Substitutions at the interface of a minibinder with a DUF3854 domain-containing protein

The target was a DUF3854 domain-containing protein from an unclassified Roseofilum, represented by this sequence: MTNNTPVTQEIVTIASHTSLANDGAAPILSDKDWLEQQLDGSGIKNPLLRKQFKVCSEGFTIEGVDIDGKPNRDSWQKRNRYPEKHLNKDGKPIKYITQKKKPGEEHGRYDAFLPVGKVRHYKALSEKHQPFFDTLSEDEQDEVTITSLGQFLLKYPSFPIIITEGAKKACCGLENGHIAISIPGCSMWHKSQSTELIPILDVLCVKGRPVYVALDSDFREKPEVKRDSRAISCPRGTRL

The starting design was a minibinder of 80 residues: GDDTMYLGRLFRVDVDGVTVVWVSLMEDGEPLEDVFRRNEDGSYSLIPSEVVRHLAELYPELTEEQLEEAAREIVEIDAQ

Modelled complex:
């Protein structure tokens, strides 16, 4: 049932789309042009979504919104253009950076990336879910079009969401009519050393809502995924 | 392998004030865990006793009755 729904087949299509994106190994581009290429390759056309990605030296920063559509600083990430310049303690390249642990904090803050905007900004969303919108009264339809995605999801707790890895994938999903929310890493849907969901997911993953999950191809090879999957999925060692 | 996709569903249920979160996953359309049985139409359904076994590992503080209630709700949600 889970893998045979139209939503799960759409997820596979979206992931294939973003996997074909050029990583910028070609001619030397300015950081700005490299960002534009990254967004174009992921099919991110809506100007509101593109503004959630801001160029910086040797990369770009990413920031989602909270349920009310206001900037959510806990969702902040930086994508390194040259991950080989940023090795973790195991000597492996770091592609994405989240906020550092501050002195006196138990762990660094992070949260899921929720795309910006209102329902009316995403024509594919209305078209994909036309049967749902057709059940609403005229007053509800007028109100919902000017509602932020977060507030829309709160008002209609049965509306499905997709949890994916990477803000570009979440934005690509929305361009294709699915409300997708991304986590900064494959195991980062819960708070560090906890079974508690991170704030955006805690609010949105409620009874009655279909919540689909789409993870990277290297999910089972990453050590932190195996150790941290206990809070959300069984940590069984299976062959990869 | 870089094109492999893990697809699944996240379930959240509350049992006696405890929030239970569980994720089912497939790799390229094949079950990652022995919690699924294959239906005649090619789709997959959750096996309640296997879900209970997985939940017992994740939530050792819950009683057998609580784990069975959580698993029943998850299976019902998945069947919708």
């Amino acid at each position: 049932m889970t893998n045979n729904t139209p939503v799960t087949q759409e997820i596979v299509t979206i992931a294939s789309h973003t996997s074909l994106a050029n990583d910028g190994a070609a001619p030397i581009l300015s950081d700005k042009d490299w960002l534009e290429q990254q967004l174009d390759g992921s099919g991110i056309k809506n100007p509101l979504l593109r503004k959630q990605f801001k160029v910086c030296s040797e990369g770009f920063t990413i920031e989602g919104v909270d349920i009310d559509g206001k900037p959510n600083r806990d969702s902040w990430q930086k994508r390194n253009r040259y991950p080989e310049k940023h090795l973790n303690k195991d000597g492996k390249p770091i592609k994405y950076i989240t906020q550092k642990k501050k002195p006196g904090e138990e762990h660094g803050r992070y949260d899921a990336f929720l795309p910006v905007g209102k329902v009316r900004h995403y024509k594919a969303l209305s078209e994909k879910h036309q049967p749902f919108f057709d059940t609403l009264s005229e007053d509800e339809q007028d109100e919902v079009t000017i509602t932020s995605l977060g507030q829309f999801l709160l008002k209609y707790p049965s509306f499905p969401i997709i949890i994916t890895e990477g803000a570009k994938k979440a934005c690509c999903g929305l361009e294709n009519g699915h409300i997708a929310i991304s986590i900064p890493g494959c195991s980062m849907w819960h708070k560090s050393q906890s079974t508690e969901l991170i704030p955006i997911l805690d609010v949105l993953c409620v009874k009655g809502r279909p919540v689909y999950v789409a993870l990277d191809s290297d999910f089972r090879e990453k050590p932190e995924v195996k150790r941290d999957s206990r809070a959300i999925s069984c940590p069984r060692g299976t062959r990869l | 392998g870089d094109d492999t996709m893990y697809l699944g569903r996240l379930f959240r249920v509350d049992v006696d004030g405890v929030t239970v979160v569980w994720v089912s996953l497939m790799e390229d359309g094949e079950p990652l865990e022995d919690v699924f049985r294959r239906n005649e139409d090619g789709s997959y359904s959750l096996i309640p006793s296997e879900v209970v076994r997985h939940l017992a590992e994740l939530y050792p503080e819950l009683t057998e009755e609580q784990l069975e209630e959580a698993a029943r709700e998850i299976v019902e949600i998945d069947a919708q």

In the starting model, the binder's first strand paired with a target strand through backbone hydrogen bonds to V211, V213 and L215. Binder side chains reached the target helix carrying V12 and A15, a hydrophobic region around W189, L197 and C205, and the acidic D202. All structures and changes in binding described here were computed, and none was measured. Each round modified the best design so far, and only improvements were carried forward.

Binding after E33Q, in round 1, was predicted to be stronger. In a binder loop, E33 had made no steady contact, and Q33 only grazed target S229. The pose shifted, binder E27 gained a salt bridge to target R220, and binder S43 left target N4. Removing the charge may therefore have helped indirectly, by favoring a different placement. E33Q was kept.

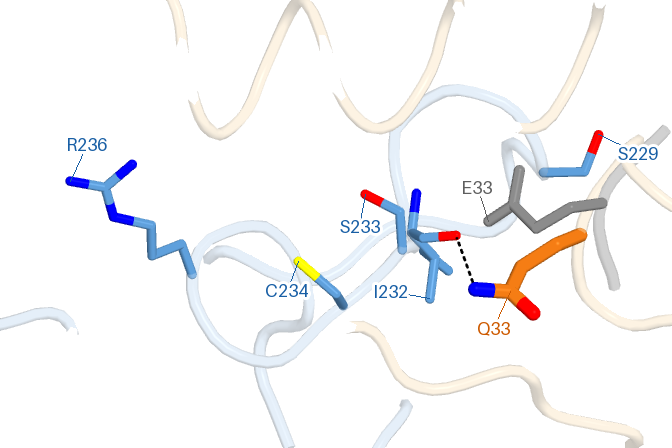
E33Q, with the old side chain in gray, the new one in orange, and target S229, I232, S233, C234 and R236 in blue. Each close-up shows one of several predicted models, with close polar atoms joined by dashes; the text goes by what most predictions agree on, which may be fewer bonds.

The M5F/Y6I/V52A/L58K mutant of round 2 looked like an improvement in predicted binding. Loop residue M5 had rested on target A15, whereas the broader F5 covered S16 too. In the first strand, I6 preserved the backbone bond to target L215 while exchanging R220 for S217. In the first helix, position 52 stayed out of contact, and position 58 left target R236 to hydrogen bond with H190. Binder V21 and V23 also settled against target H190 and W189, respectively. No substitution could be credited alone, and all four were kept.

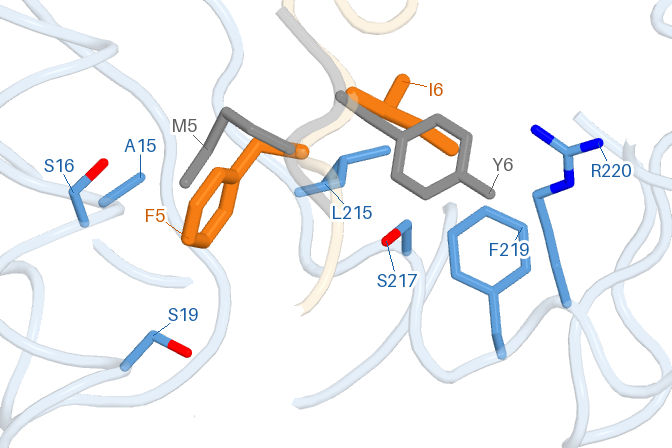
Y6I and M5F near target A15, S16, L215, S217 and F219.

With E27G, in round 3, predicted binding weakened. Glycine removed the second-strand carboxylate that had paired with target R220, and binder T4 lost its backbone pairing with target S217. The missing salt bridge was the simplest explanation, although glycine can also loosen a strand.

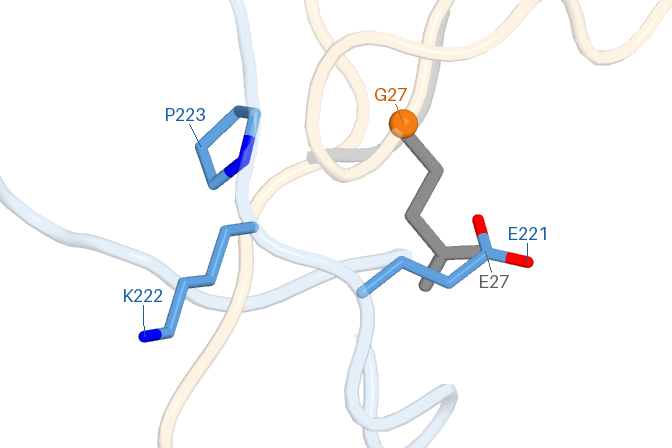
E27G near target E221, K222 and P223, with the old binder laid onto the new pose.

In round 4, the G8Y/R9P/V23L/S45T variant was predicted to bind far more weakly, and no reliable pose emerged. Previously, binder G8 had paired with target V213, R9 had skirted the same strand, V23 had rested on target W189, and S45 had brushed target M1. A bulky ring followed by proline, which lacks a backbone amide hydrogen, plausibly disrupted the strand pairing.

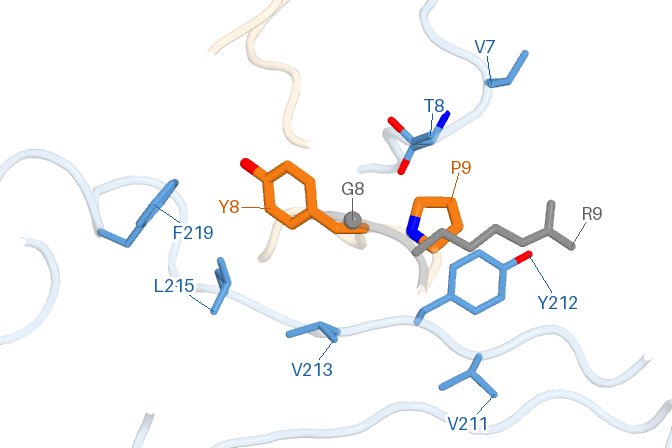
R9P and G8Y near target T8, V211, Y212 and V213.

Predicted affinity for D3N/F5Y/L25I/Y59R, in round 5, was severely compromised. Position 3 remained marginal, Y5 added target S19 to the helix contacts of F5, and position 25 moved from target L240 to C234. R59 largely gave up the packing of Y59 on target T195. As the pose shifted, binder L10 and V23 left target W189 and binder V21 left H190, suggesting a cost in hydrophobic burial.

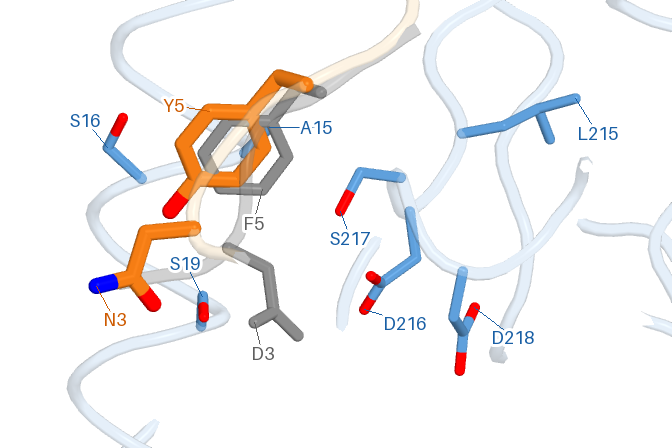
F5Y and D3N near target A15, S16, S19 and S217.

Binding after R9Q/R12N/V21F/L32K, in round 6, was computed to be far weaker. In the first strand, R12 had lain along target L197 and formed a salt bridge with D202. The short, neutral N12 did neither, though it still bonded to the backbone of target C205. Binder Q9 packed against target Y212, but F21 and K58 lacked the H190 contacts, and K32 left target I232. The lost reach and charge of arginine probably contributed.

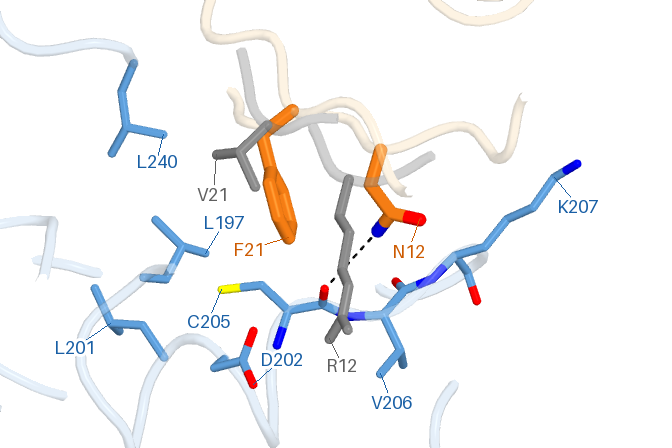
R12N and V21F near target L197, D202, C205, V206 and K207.

The S43T mutant of round 7 looked essentially neutral in the prediction. In the fourth strand, T43 reached target M1 where serine had had no steady partner, while the pose shifted and binder T4 lost its hydrogen bonds to target S217. These changes either offset each other or mattered little.

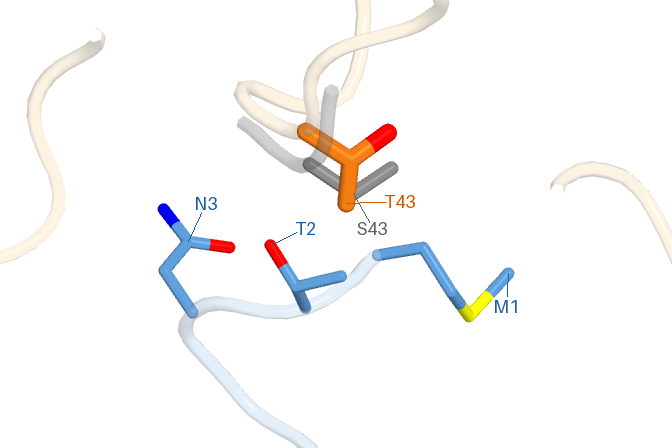
S43T near target M1, T2 and N3.

With F5Y/G8L/P31S/L32Y, in round 8, predicted binding weakened sharply, and the binder could not be placed with confidence. F5 had packed against the target helix and L32 against target I232, while P31 had made no steady contact. As in round 4, a large side chain had replaced G8, suggesting little room beside target V213, although neither round isolated that change.

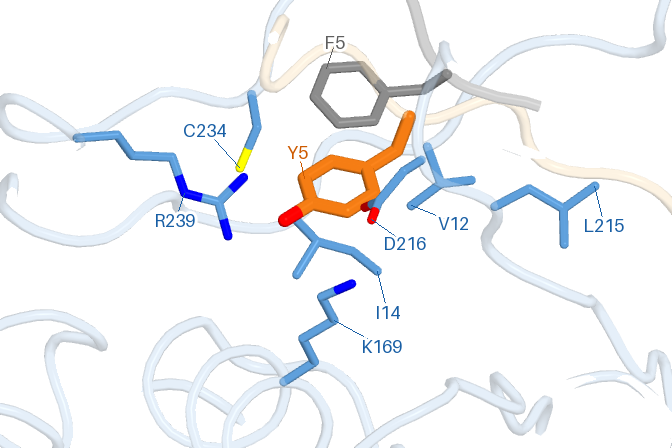
F5Y near target V12, I14, K169, L215 and D216.

The L32V/Y59R variant of round 9 bound far more weakly in the model. The shorter V32 no longer reached target I232, and R59 only brushed T195, where the tyrosine ring had packed. Binder I6 gained target R220, but V21 and K58 left target H190. Either loop substitution could have been responsible, since both surrendered packing.

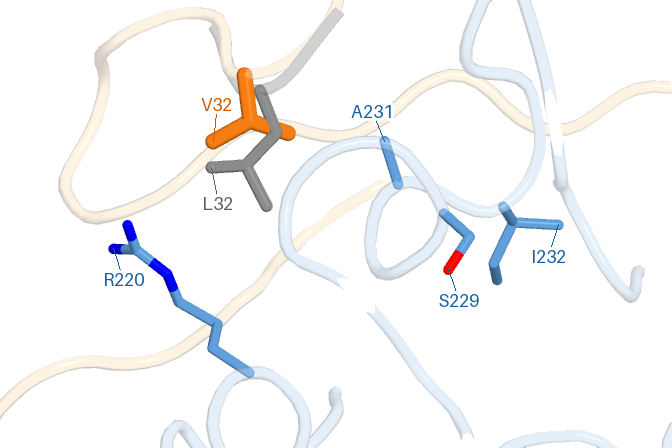
L32V near target R220, S229, A231 and I232.

Computed affinity for L7F/R9W/L32F/S43V, in round 10, was greatly reduced. Binder F7 exchanged target A214 for T8 and Y212, W9 spread onto target M1, N3 and Y212, F32 moved from target I232 to F219 and R220, and V43 grazed target N3. The rings found partners, but perhaps by displacing the binder, whose R12 and V21 lost target L197 and H190, respectively.

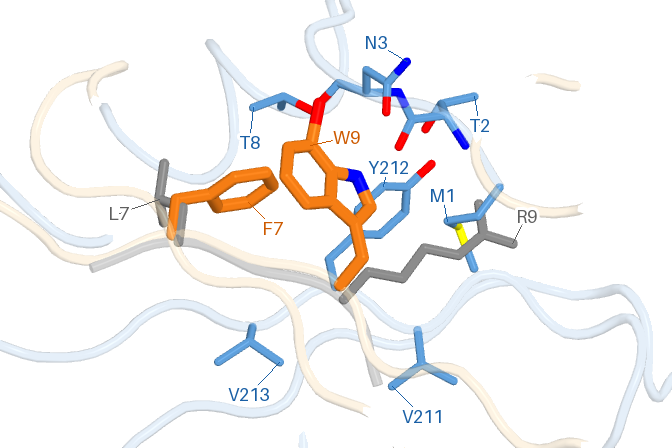
L7F and R9W near target M1, N3, T8 and Y212.

Binding after V21E, in round 11, was predicted to be far weaker. This second-strand valine had lain against target H190 and L197, and glutamate retained only L197. The pose shifted, binder L10 and V23 came off target W189, and K58 lost its hydrogen bond to target H190. Because the substitution came alone, it was good evidence that a carboxylate, which is costly to bury, did not suit this hydrophobic region.

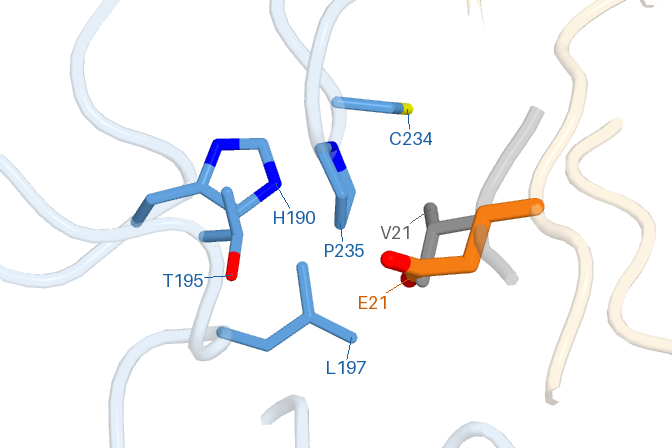
V21E near target H190, T195 and L197.

The D3N/T4N mutant of round 12 looked neither better nor worse in the calculation. Binder N3 lost the faint contacts of D3, while N4 kept a backbone hydrogen bond to target S217 without the fuller bonding of threonine. This end of the binder appeared tolerant of small polar replacements.

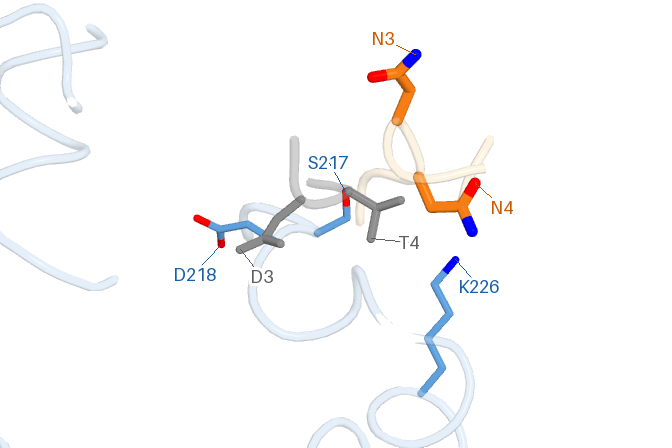
T4N and D3N near target S217, D218 and K226.

With F5L/R12Q/L32G/S43D, in round 13, modelled binding fell steeply. L5 stayed on the target helix, trading S16 for V12, and D43 gained a hydrogen bond to target M1. However, Q12 lost target D202 and L197, and G32 lost target I232. The result resembled round 6, again implicating positions 12 and 32 without separating them.

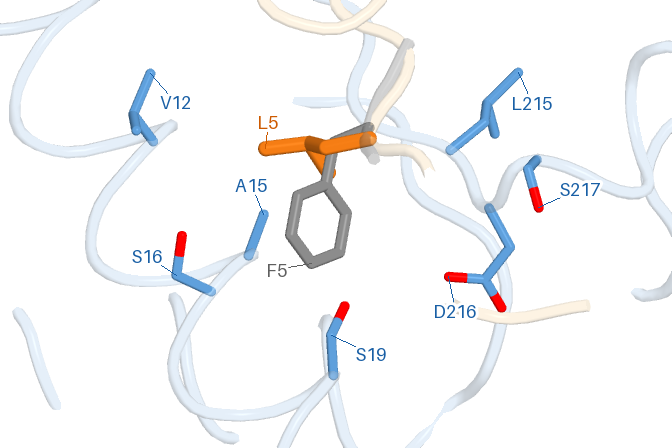
F5L near target V12, A15, S16 and S19.

In round 14, the T19S/W22F variant was predicted to bind more strongly. Neither second-strand position made steady contact with the target before or after. Binder R12 gained packing against target D202, while V21 and K58 left target H190, which was evidently dispensable. The contacts did not clearly explain the gain. Both substitutions were carried forward.

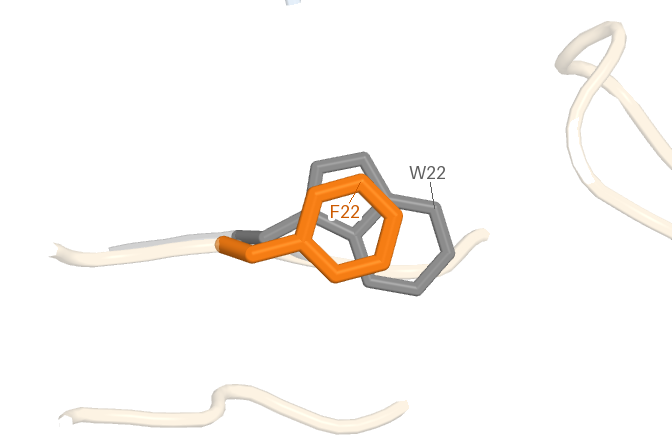
W22F, with no target residue near enough to be drawn.

Predicted affinity for L25W/Q33W/K58E/Y59F, in round 15, was heavily compromised, and the pose was uncertain. Binder L25, Q33 and K58 had only brushed target V213, L240 and T195, respectively, while Y59 had packed against T195. The tryptophans may have crowded the interface, but the charge reversal and the lost hydroxyl could not be excluded.

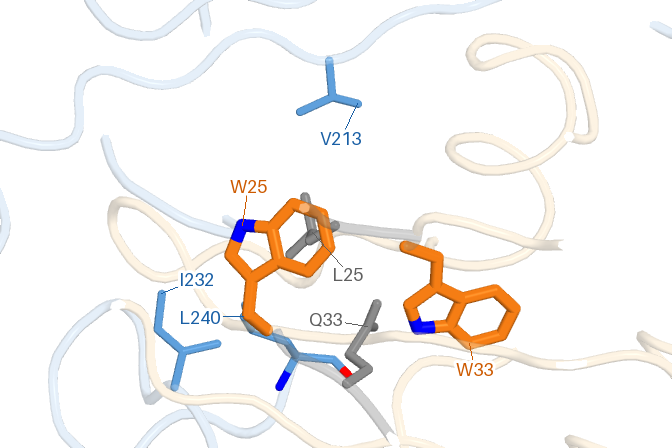
L25W and Q33W near target V213, I232 and L240, with the variant laid onto the earlier design's pose.

Binding after R12N/V23I/S45T/E73I, in round 16, was expected to be weaker. N12 again kept a bond to the backbone of target C205 but lost D202 and L197. I23 retained target W189 and added L240, while positions 45 and 73 remained peripheral. Binder V21 and K58 regained target H190, apparently without compensating for the missing arginine.

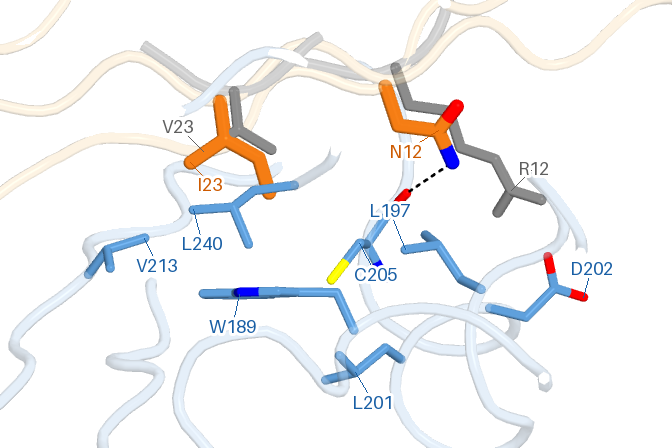
R12N and V23I near target W189, L197, D202, C205 and L240.

The F5R mutant of round 17 looked about equal to the best design so far in predicted binding. F5 had covered target V12 and A15, whereas R5 paired with the backbone of target L215 and lay against S217. Binder T4 took over target A15, and D3 paired with target S217. The loop seemed to absorb the substitution by sliding along the site, and F5 was retained.

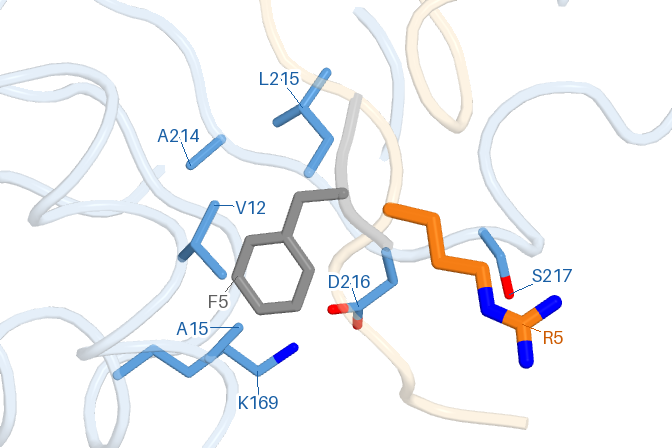
F5R near target V12, A15, L215 and S217.

With L7K/L10F, in round 18, predicted binding weakened. F10 preserved the contacts of L10 and added target I163 and L197. However, K7 abandoned the leucine's place against target N4, V12 and A214 for D228 and A231, and binder F5 left target A15 as the pose shifted. Introducing a charge at a largely nonpolar contact was the likelier cause, though it was not tested alone.

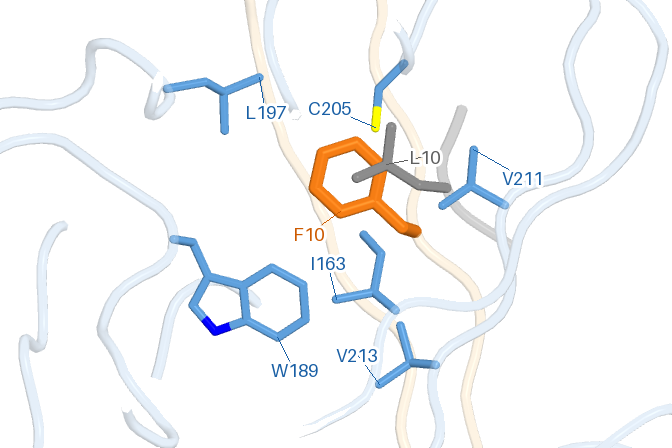
L10F near target I163, W189, L197, C205 and V211.

The best design overall came from round 14 and was predicted to bind far better than the start. It carried M5F/Y6I/T19S/W22F/E33Q/V52A/L58K, giving this sequence: GDDTFILGRLFRVDVDGVSVVFVSLMEDGEPLQDVFRRNEDGSYSLIPSEVARHLAEKYPELTEEQLEEAAREIVEIDAQ

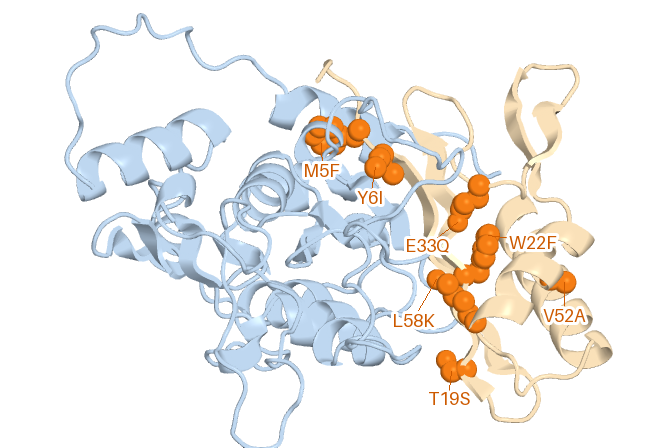
The final complex, with the target in pale blue, the binder in pale orange, and side chains that differ from the start as orange spheres.

The predictions favored a binder strand whose positions 6, 8 and 10 paired with target L215, V213 and V211, with glycine at 8. Around it they favored nonpolar side chains: L7 against target V12 and A214, L10 and V23 against target W189, and V21 against target L197. Charges were favored where they had partners, R12 with target D202 and E27 with target R220. L32 and Y59 appeared worth preserving, although they were changed only in combinations, while positions 3, 4, 5 and 43 tolerated some variation. The predictions argued most directly against an acid at 21 and glycine at 27. On the less certain evidence of combined substitutions, they also disfavored bulk at 8, proline in the pairing strand, lysine at 7 and a shorter, neutral side chain at 12.